# A nanobody against Arabidopsis CPL3, mutation by mutation

The target was RNA polymerase II C-terminal domain phosphatase-like 3 (CPL3) from Arabidopsis thaliana.

Target sequence used: FASQKLSLVLDIDHTLLNSAKFNEVESRHEEILRKKEEQDREKPYRHLFRFLHMGMWTKLRPGIWNFLEKASKLYELHLYTMGNKLYATEMAKLLDPKGVLFNGRVISKGDDGDPLDGDERVPKSKDLEGVMGMESSVVIIDDSVRVWPQHKMNLIAVERYLYFPCSRRQFGLLGPSLLEL

Starting nanobody: EVQLVESGGGLVQPGGSLTLSCAASGFTFSEYWLAWYRQAPGKKRELVAGIYSNGSTWYDDSVKGRFTISRDNAKNSVYLQMNSLRAEDTAVYYCARNETNDGERYTDVWGQGTLVTVSS

Co-folded model of the target and the binder:
Amino acid sequence: FASQKLSLVLDIDHTLLNSAKFNEVESRHEEILRKKEEQDREKPYRHLFRFLHMGMWTKLRPGIWNFLEKASKLYELHLYTMGNKLYATEMAKLLDPKGVLFNGRVISKGDDGDPLDGDERVPKSKDLEGVMGMESSVVIIDDSVRVWPQHKMNLIAVERYLYFPCSRRQFGLLGPSLLEL
Amino acid sequence: EVQLVESGGGLVQPGGSLTLSCAASGFTFSEYWLAWYRQAPGKKRELVAGIYSNGSTWYDDSVKGRFTISRDNAKNSVYLQMNSLRAEDTAVYYCARNETNDGERYTDVWGQGTLVTVSS
């Protein structure tokens, strides 16, 4: 028998976590991150990861593990990213190491660019195509309103999670990042 | 300018093999993720295989055990060795690069594509 839960569609970047490439992180911050990552490994629920194969640091939003546990009891969870499938697969493994939360409900738009159209090489918006269930029964959590032109009534916009200095600069923000505090 | 140029496509019989090549220029190749996508007529483009900056690989289930992606950072090239080809492998194959916008990682550079036809 299928579950009769509502669907919850979760954005990844700046909603559940923040990632930075190794070459976007200054040497002084790299030293801090390595120490924090070593200390974080001793905790039962990790929040800071160094991914050598991806060349990236990833910091999970505080409270994410408790949120996912509770949300999975109330909703059918979906991950939905503007990133490509390679990235989405790695982030799904990170957020769901036992494979019990998302069950393949991972949507990536970053593969949808048009190779023949320079202005359309990257995707610009998300929609509920490929999300199971009635559109009226879907809740969306995302930090970006602009990527949901057709589903704004379903959207709960959240504050961007910006842990790394490079991420703040990317959004044109002044002042220290959470790593620097 | 950033470019990806595919070669090696062609007509092959079922059970045959082909090697696709992709020559990259205009960026620091070793720092990027590379991938092969394919698109059959009337179908959505799909990721076939990916290779991370450290050489680790990913494969779609439909090609596991038949296809091998590899990279040569000295030659700025990525390859797709395709064995045991089937009719359903018929598609235009695209070499692609991963980049970031707004902190997300998406495929931002595409080659022009090379056609692979698997037919009797």

The site on CPL3 included a loop around H53 and M54, a stretch from N84 into the helix carrying L86 and Y87, and an acidic loop from G110 to P115. The nanobody's first two binding loops, CDR1 and CDR2, lay against target M54 and L86, CDR3 reached across target N84, and the framework met the acidic loop. All structures and changes in binding described here were computed, and none was checked by experiment.

## 1. D102L

Mutating the nanobody's D102 to leucine left predicted binding about the same. This CDR3 aspartate had formed a salt bridge with target R146 and contacted target H14 and F171, whereas leucine found no lasting partner. New contacts elsewhere may have compensated. The starting design remained the running best.

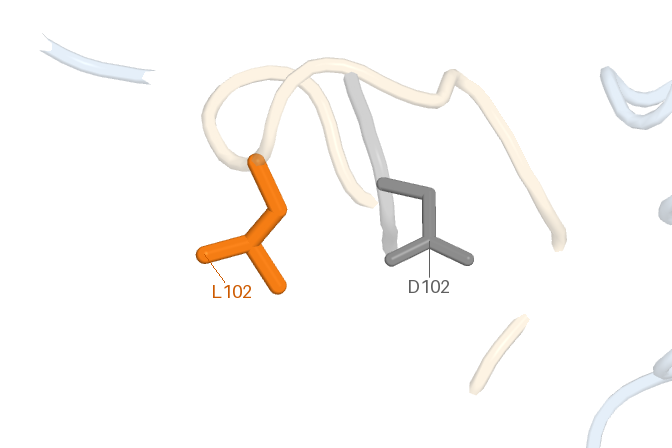
D102L is shown with the old side chain gray and the new one orange; target residues, otherwise blue, are too distant to appear. Dashes in these pictures mark polar contacts in a single prediction; some don't hold up in repeat predictions, and the text doesn't count them.

## 2. N54G

The calculation favored N54G, which became the running best. The CDR2 asparagine had rested against target H53. With glycine, the pose shifted and the two backbones formed a hydrogen bond, while the nanobody's S53 and S56 also engaged that loop. Glycine's flexibility probably let the loops fit more closely.

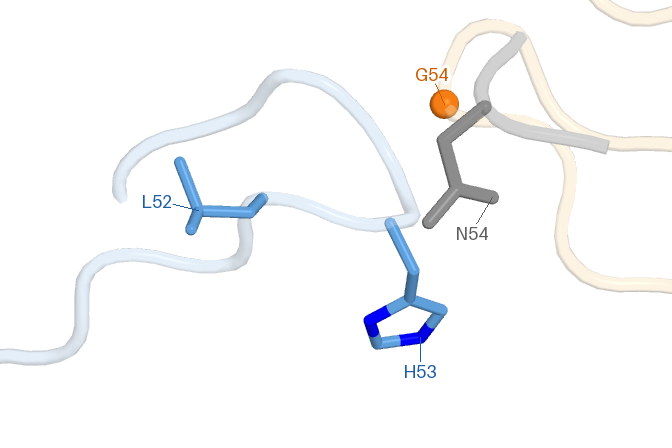
N54G is shown beside target L52 and H53.

## 3. R105A and Y106E

Together, R105A and Y106E had a negative predicted effect and were dropped. In the running best, R105 lacked a stable partner, and alanine gained a backbone hydrogen bond to target N84 and contact with target Y87. However, Y106 had lain against target M82 and V122, which glutamate only grazed. Making CDR3 more negative near an acidic loop may have hurt, though neither mutation was isolated.

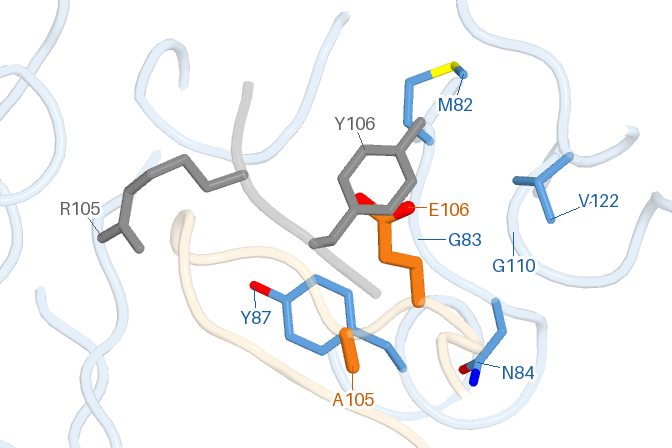
R105A and Y106E are shown with target M82, N84, Y87 and V122.

## 4. W33Y and W58A

Predicted binding was far weaker with W33Y and W58A. In CDR1, W33 had hydrogen-bonded to the target M54 backbone and pressed against target M54, M56, L86 and Y87. In CDR2, W58 had covered target K85 and L86. This candidate could not be placed reliably, so its contacts are unknown, but shrinking two tryptophans plausibly removed too much nonpolar surface.

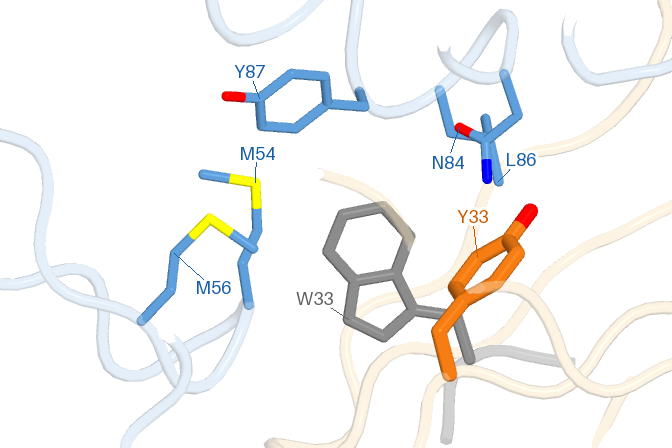
W33Y is shown among target M54, M56, L86 and Y87.

## 5. W33M and R105Q

The candidate carrying W33M and R105Q was disfavored by the calculation. The pose moved, and of tryptophan's partners, methionine kept only target L86. Q105 gained a backbone hydrogen bond to target N84 and leaned on target Y87. The losses at position 33 seem the likelier cause, although the mutations came together.

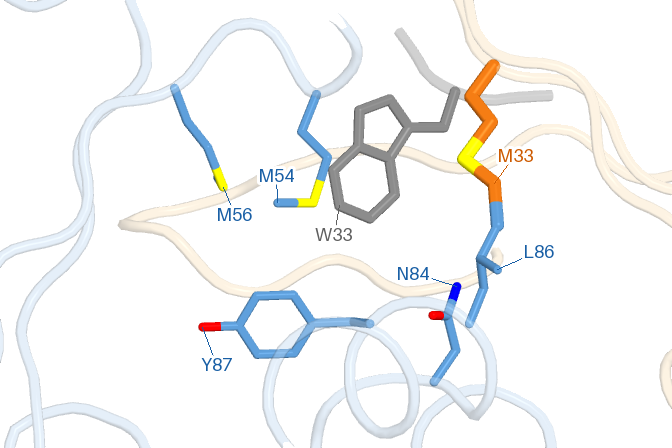
W33M is shown with target M54, M56, L86 and Y87.

## 6. D102Y and R105F

Predicted binding was stronger with D102Y and R105F, and both joined N54G in the running best. D102 had only brushed target H14 and Q170. Tyrosine made backbone hydrogen bonds to both and lay against target Q170 and F171. Replacing the unengaged arginine, F105 settled against target K21, M56 and Y87 and bonded backbone to backbone with target N84. Both rings probably covered exposed nonpolar surface, but the credit belongs to the pair.

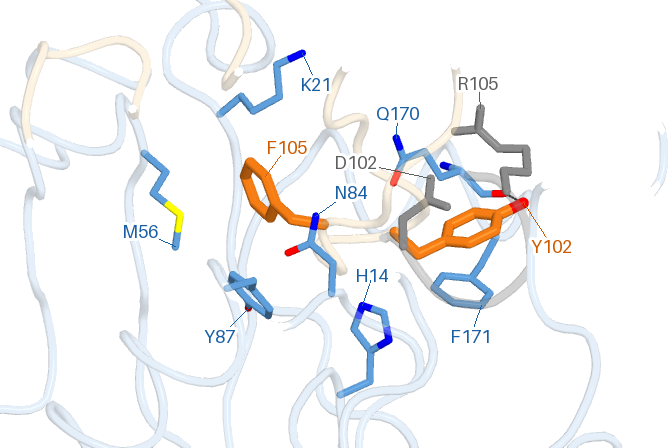
D102Y and R105F are shown with target H14, K21, M56, Y87, Q170 and F171.

## 7. G50M

The predicted effect of G50M was strongly negative. This CDR2 glycine had sat just within reach of target L86, and the methionine candidate gave no trustworthy pose. A long side chain may simply not have fitted there.

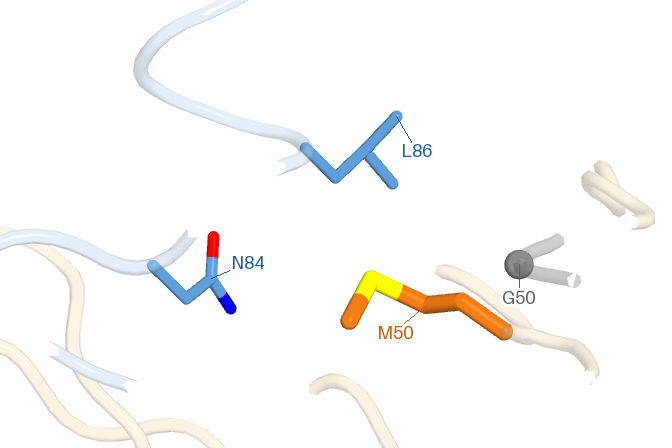
G50M is shown near target N84 and L86.

## 8. W33F

W33F alone was heavily disfavored by the calculation. No dependable binding arrangement emerged. Phenylalanine is aromatic, but it is smaller than tryptophan and lacks the ring NH that can bond to the target M54 backbone. That bond, broad coverage of the patch around target L86, or both probably mattered, consistent with the tyrosine and methionine candidates.

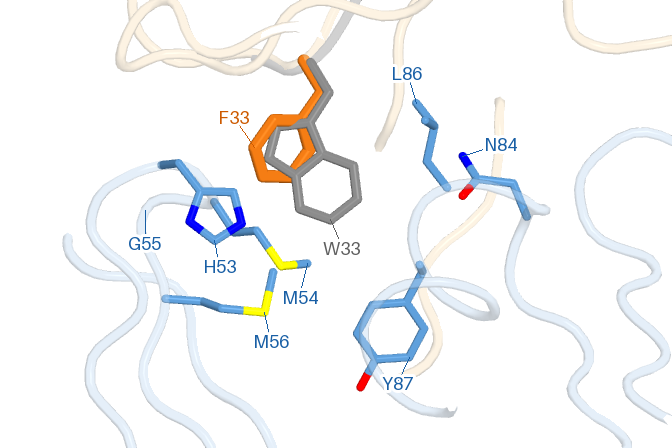
W33F is shown among target M54, M56, L86 and Y87.

## 9. S53H

S53H weakened predicted binding and was not kept. The nanobody's serine had hydrogen-bonded to the target M54 backbone. Histidine retained that bond, added one to target G55, and lay against both residues. Meanwhile, the nanobody's E31 lost target N23 and its W33 lost target M56, so the larger side chain may have gained locally at its neighbors' expense.

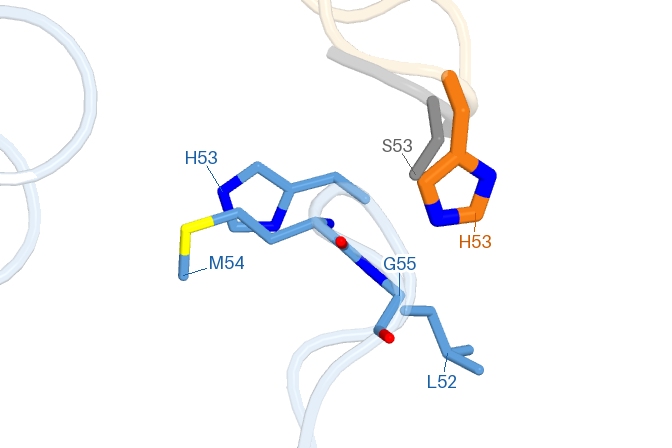
The nanobody's S53H is shown beside target L52, H53, M54 and G55.

## 10. E31T

The predicted effect of E31T was roughly neutral, and the running best stood. The CDR1 glutamate had hydrogen-bonded to target N23, which the shorter threonine scarcely reached. Either that bond was worth little, or new bonds from the nanobody's E104 to target T81 and G83 made up for it.

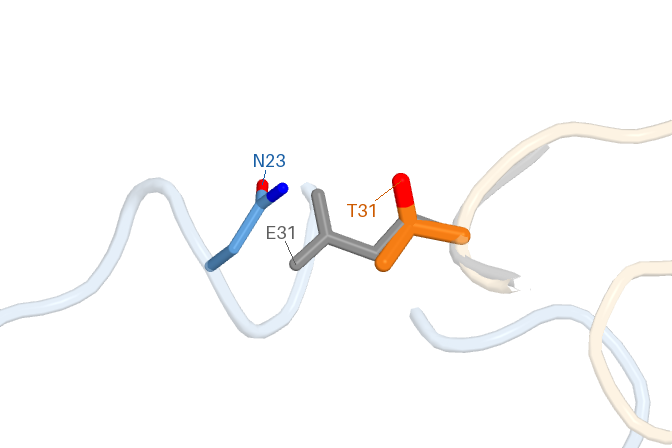
E31T is shown next to target N23.

## 11. N98T

N98T had a positive predicted effect and entered the running best. Both asparagine and threonine hydrogen-bonded to target N84, so that contact does not explain the gain. Elsewhere, the nanobody's W58 reached target T89, and its E104 no longer sat close to the like-charged target D11. The compact, branched threonine may have subtly repositioned CDR3.

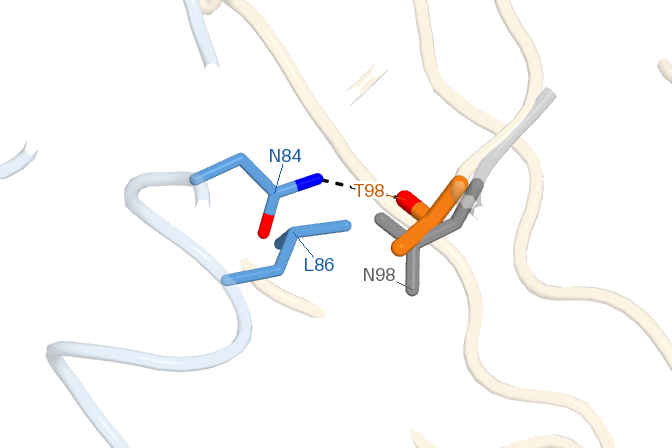
N98T is shown with target N84 and L86.

## 12. F105E

The calculation disfavored F105E, so phenylalanine stayed. Glutamate preserved the backbone bond to target N84 and still touched target M56 and Y87, but lost target S19. Placing a carboxylate against largely nonpolar neighbors probably cost hydration without supplying a charged partner.

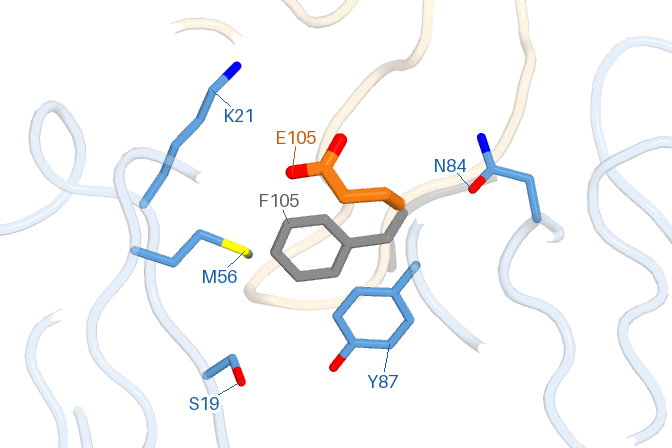
F105E is shown among target S19, K21, M56, N84 and Y87.

## 13. S53R and T107L

Combining S53R with T107L made predicted binding much weaker. Arginine traded serine's bond to the target M54 backbone for a backbone bond to target H53 and spread along that loop. T107 had hydrogen-bonded to target N84 and G110, whereas leucine, lacking a hydroxyl, made only glancing contacts. Crowding in CDR2, lost polar anchoring in CDR3, or both could be responsible.

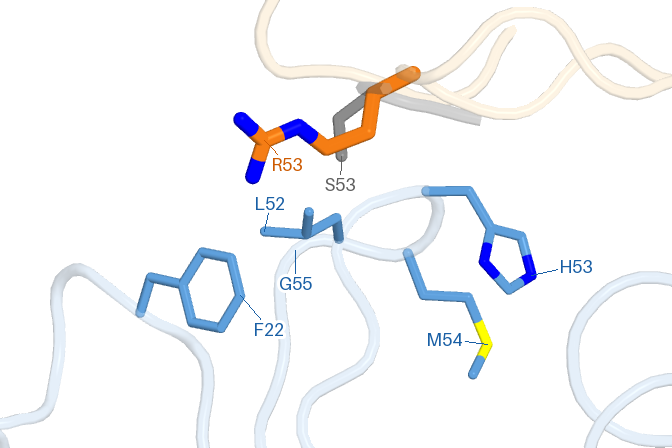
S53R is shown with target F22, H53, M54 and G55.

## 14. Y106N

With Y106N, predicted binding was essentially unchanged, and tyrosine was retained. Its ring had rested on target G110 and V122, while asparagine only skimmed the surface. The ring thus seemed dispensable, perhaps helped by a new bond from the nanobody's W110 to target E120. This suggests that candidate 3 suffered from something beyond losing the ring, possibly charge.

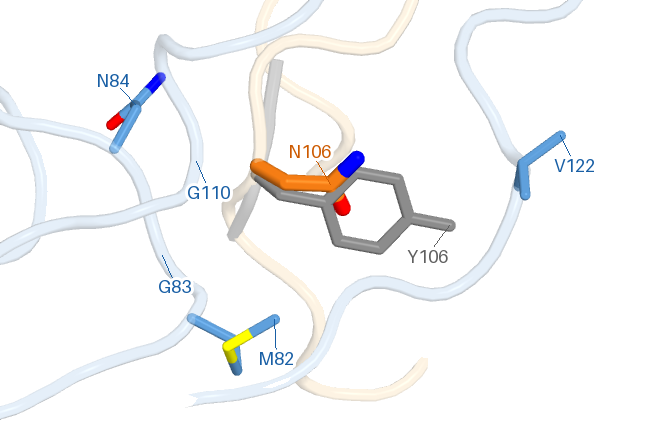
Y106N is shown near target M82, N84, G110 and V122.

## The resulting design and what CPL3 wants

Candidate 11 was the best overall, carrying N54G, N98T, D102Y and R105F. Its predicted binding was far stronger than that of the starting design, and its interface was modelled with confidence.

Final nanobody: EVQLVESGGGLVQPGGSLTLSCAASGFTFSEYWLAWYRQAPGKKRELVAGIYSGGSTWYDDSVKGRFTISRDNAKNSVYLQMNSLRAEDTAVYYCARTETNYGEFYTDVWGQGTLVTVSS

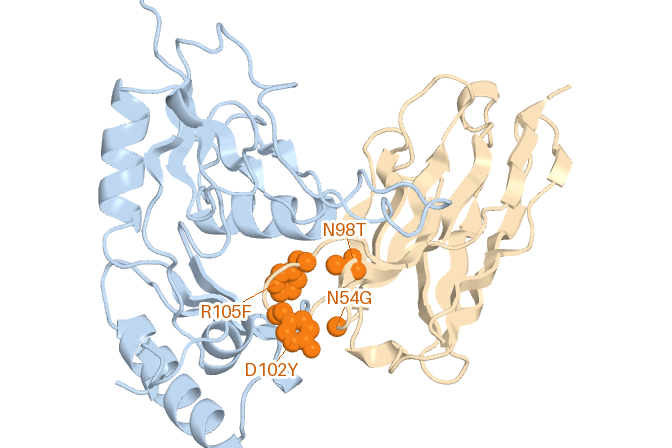
The final complex is shown with CPL3 pale blue, the nanobody pale orange, and side chains that differ from the start as orange spheres.

The predictions favor tryptophan at nanobody position 33, where it both bonds to the target M54 backbone and covers target L86 and Y87. In CDR2 they favor small residues at three places: glycine at 50 and 54, and serine at 53. The nanobody's Y52 and W58 also lie on the target helix, and its Y37 and R45 bond to the acidic loop, though none of these was varied alone.

In CDR3, the predictions favor threonine at 98, bonded to target N84, and the aromatic pair Y102 and F105, facing target Q170 and the target M56–Y87 patch respectively. Keeping the nanobody's hydrogen-bonding T107 looks prudent, although it was changed only in a pair. Nanobody positions 31 and 106 tolerated smaller polar residues.

The calculations argue against replacing the nanobody's W33, adding bulk at its positions 50 or 53, and placing negative charge at 105 or, less certainly, 106.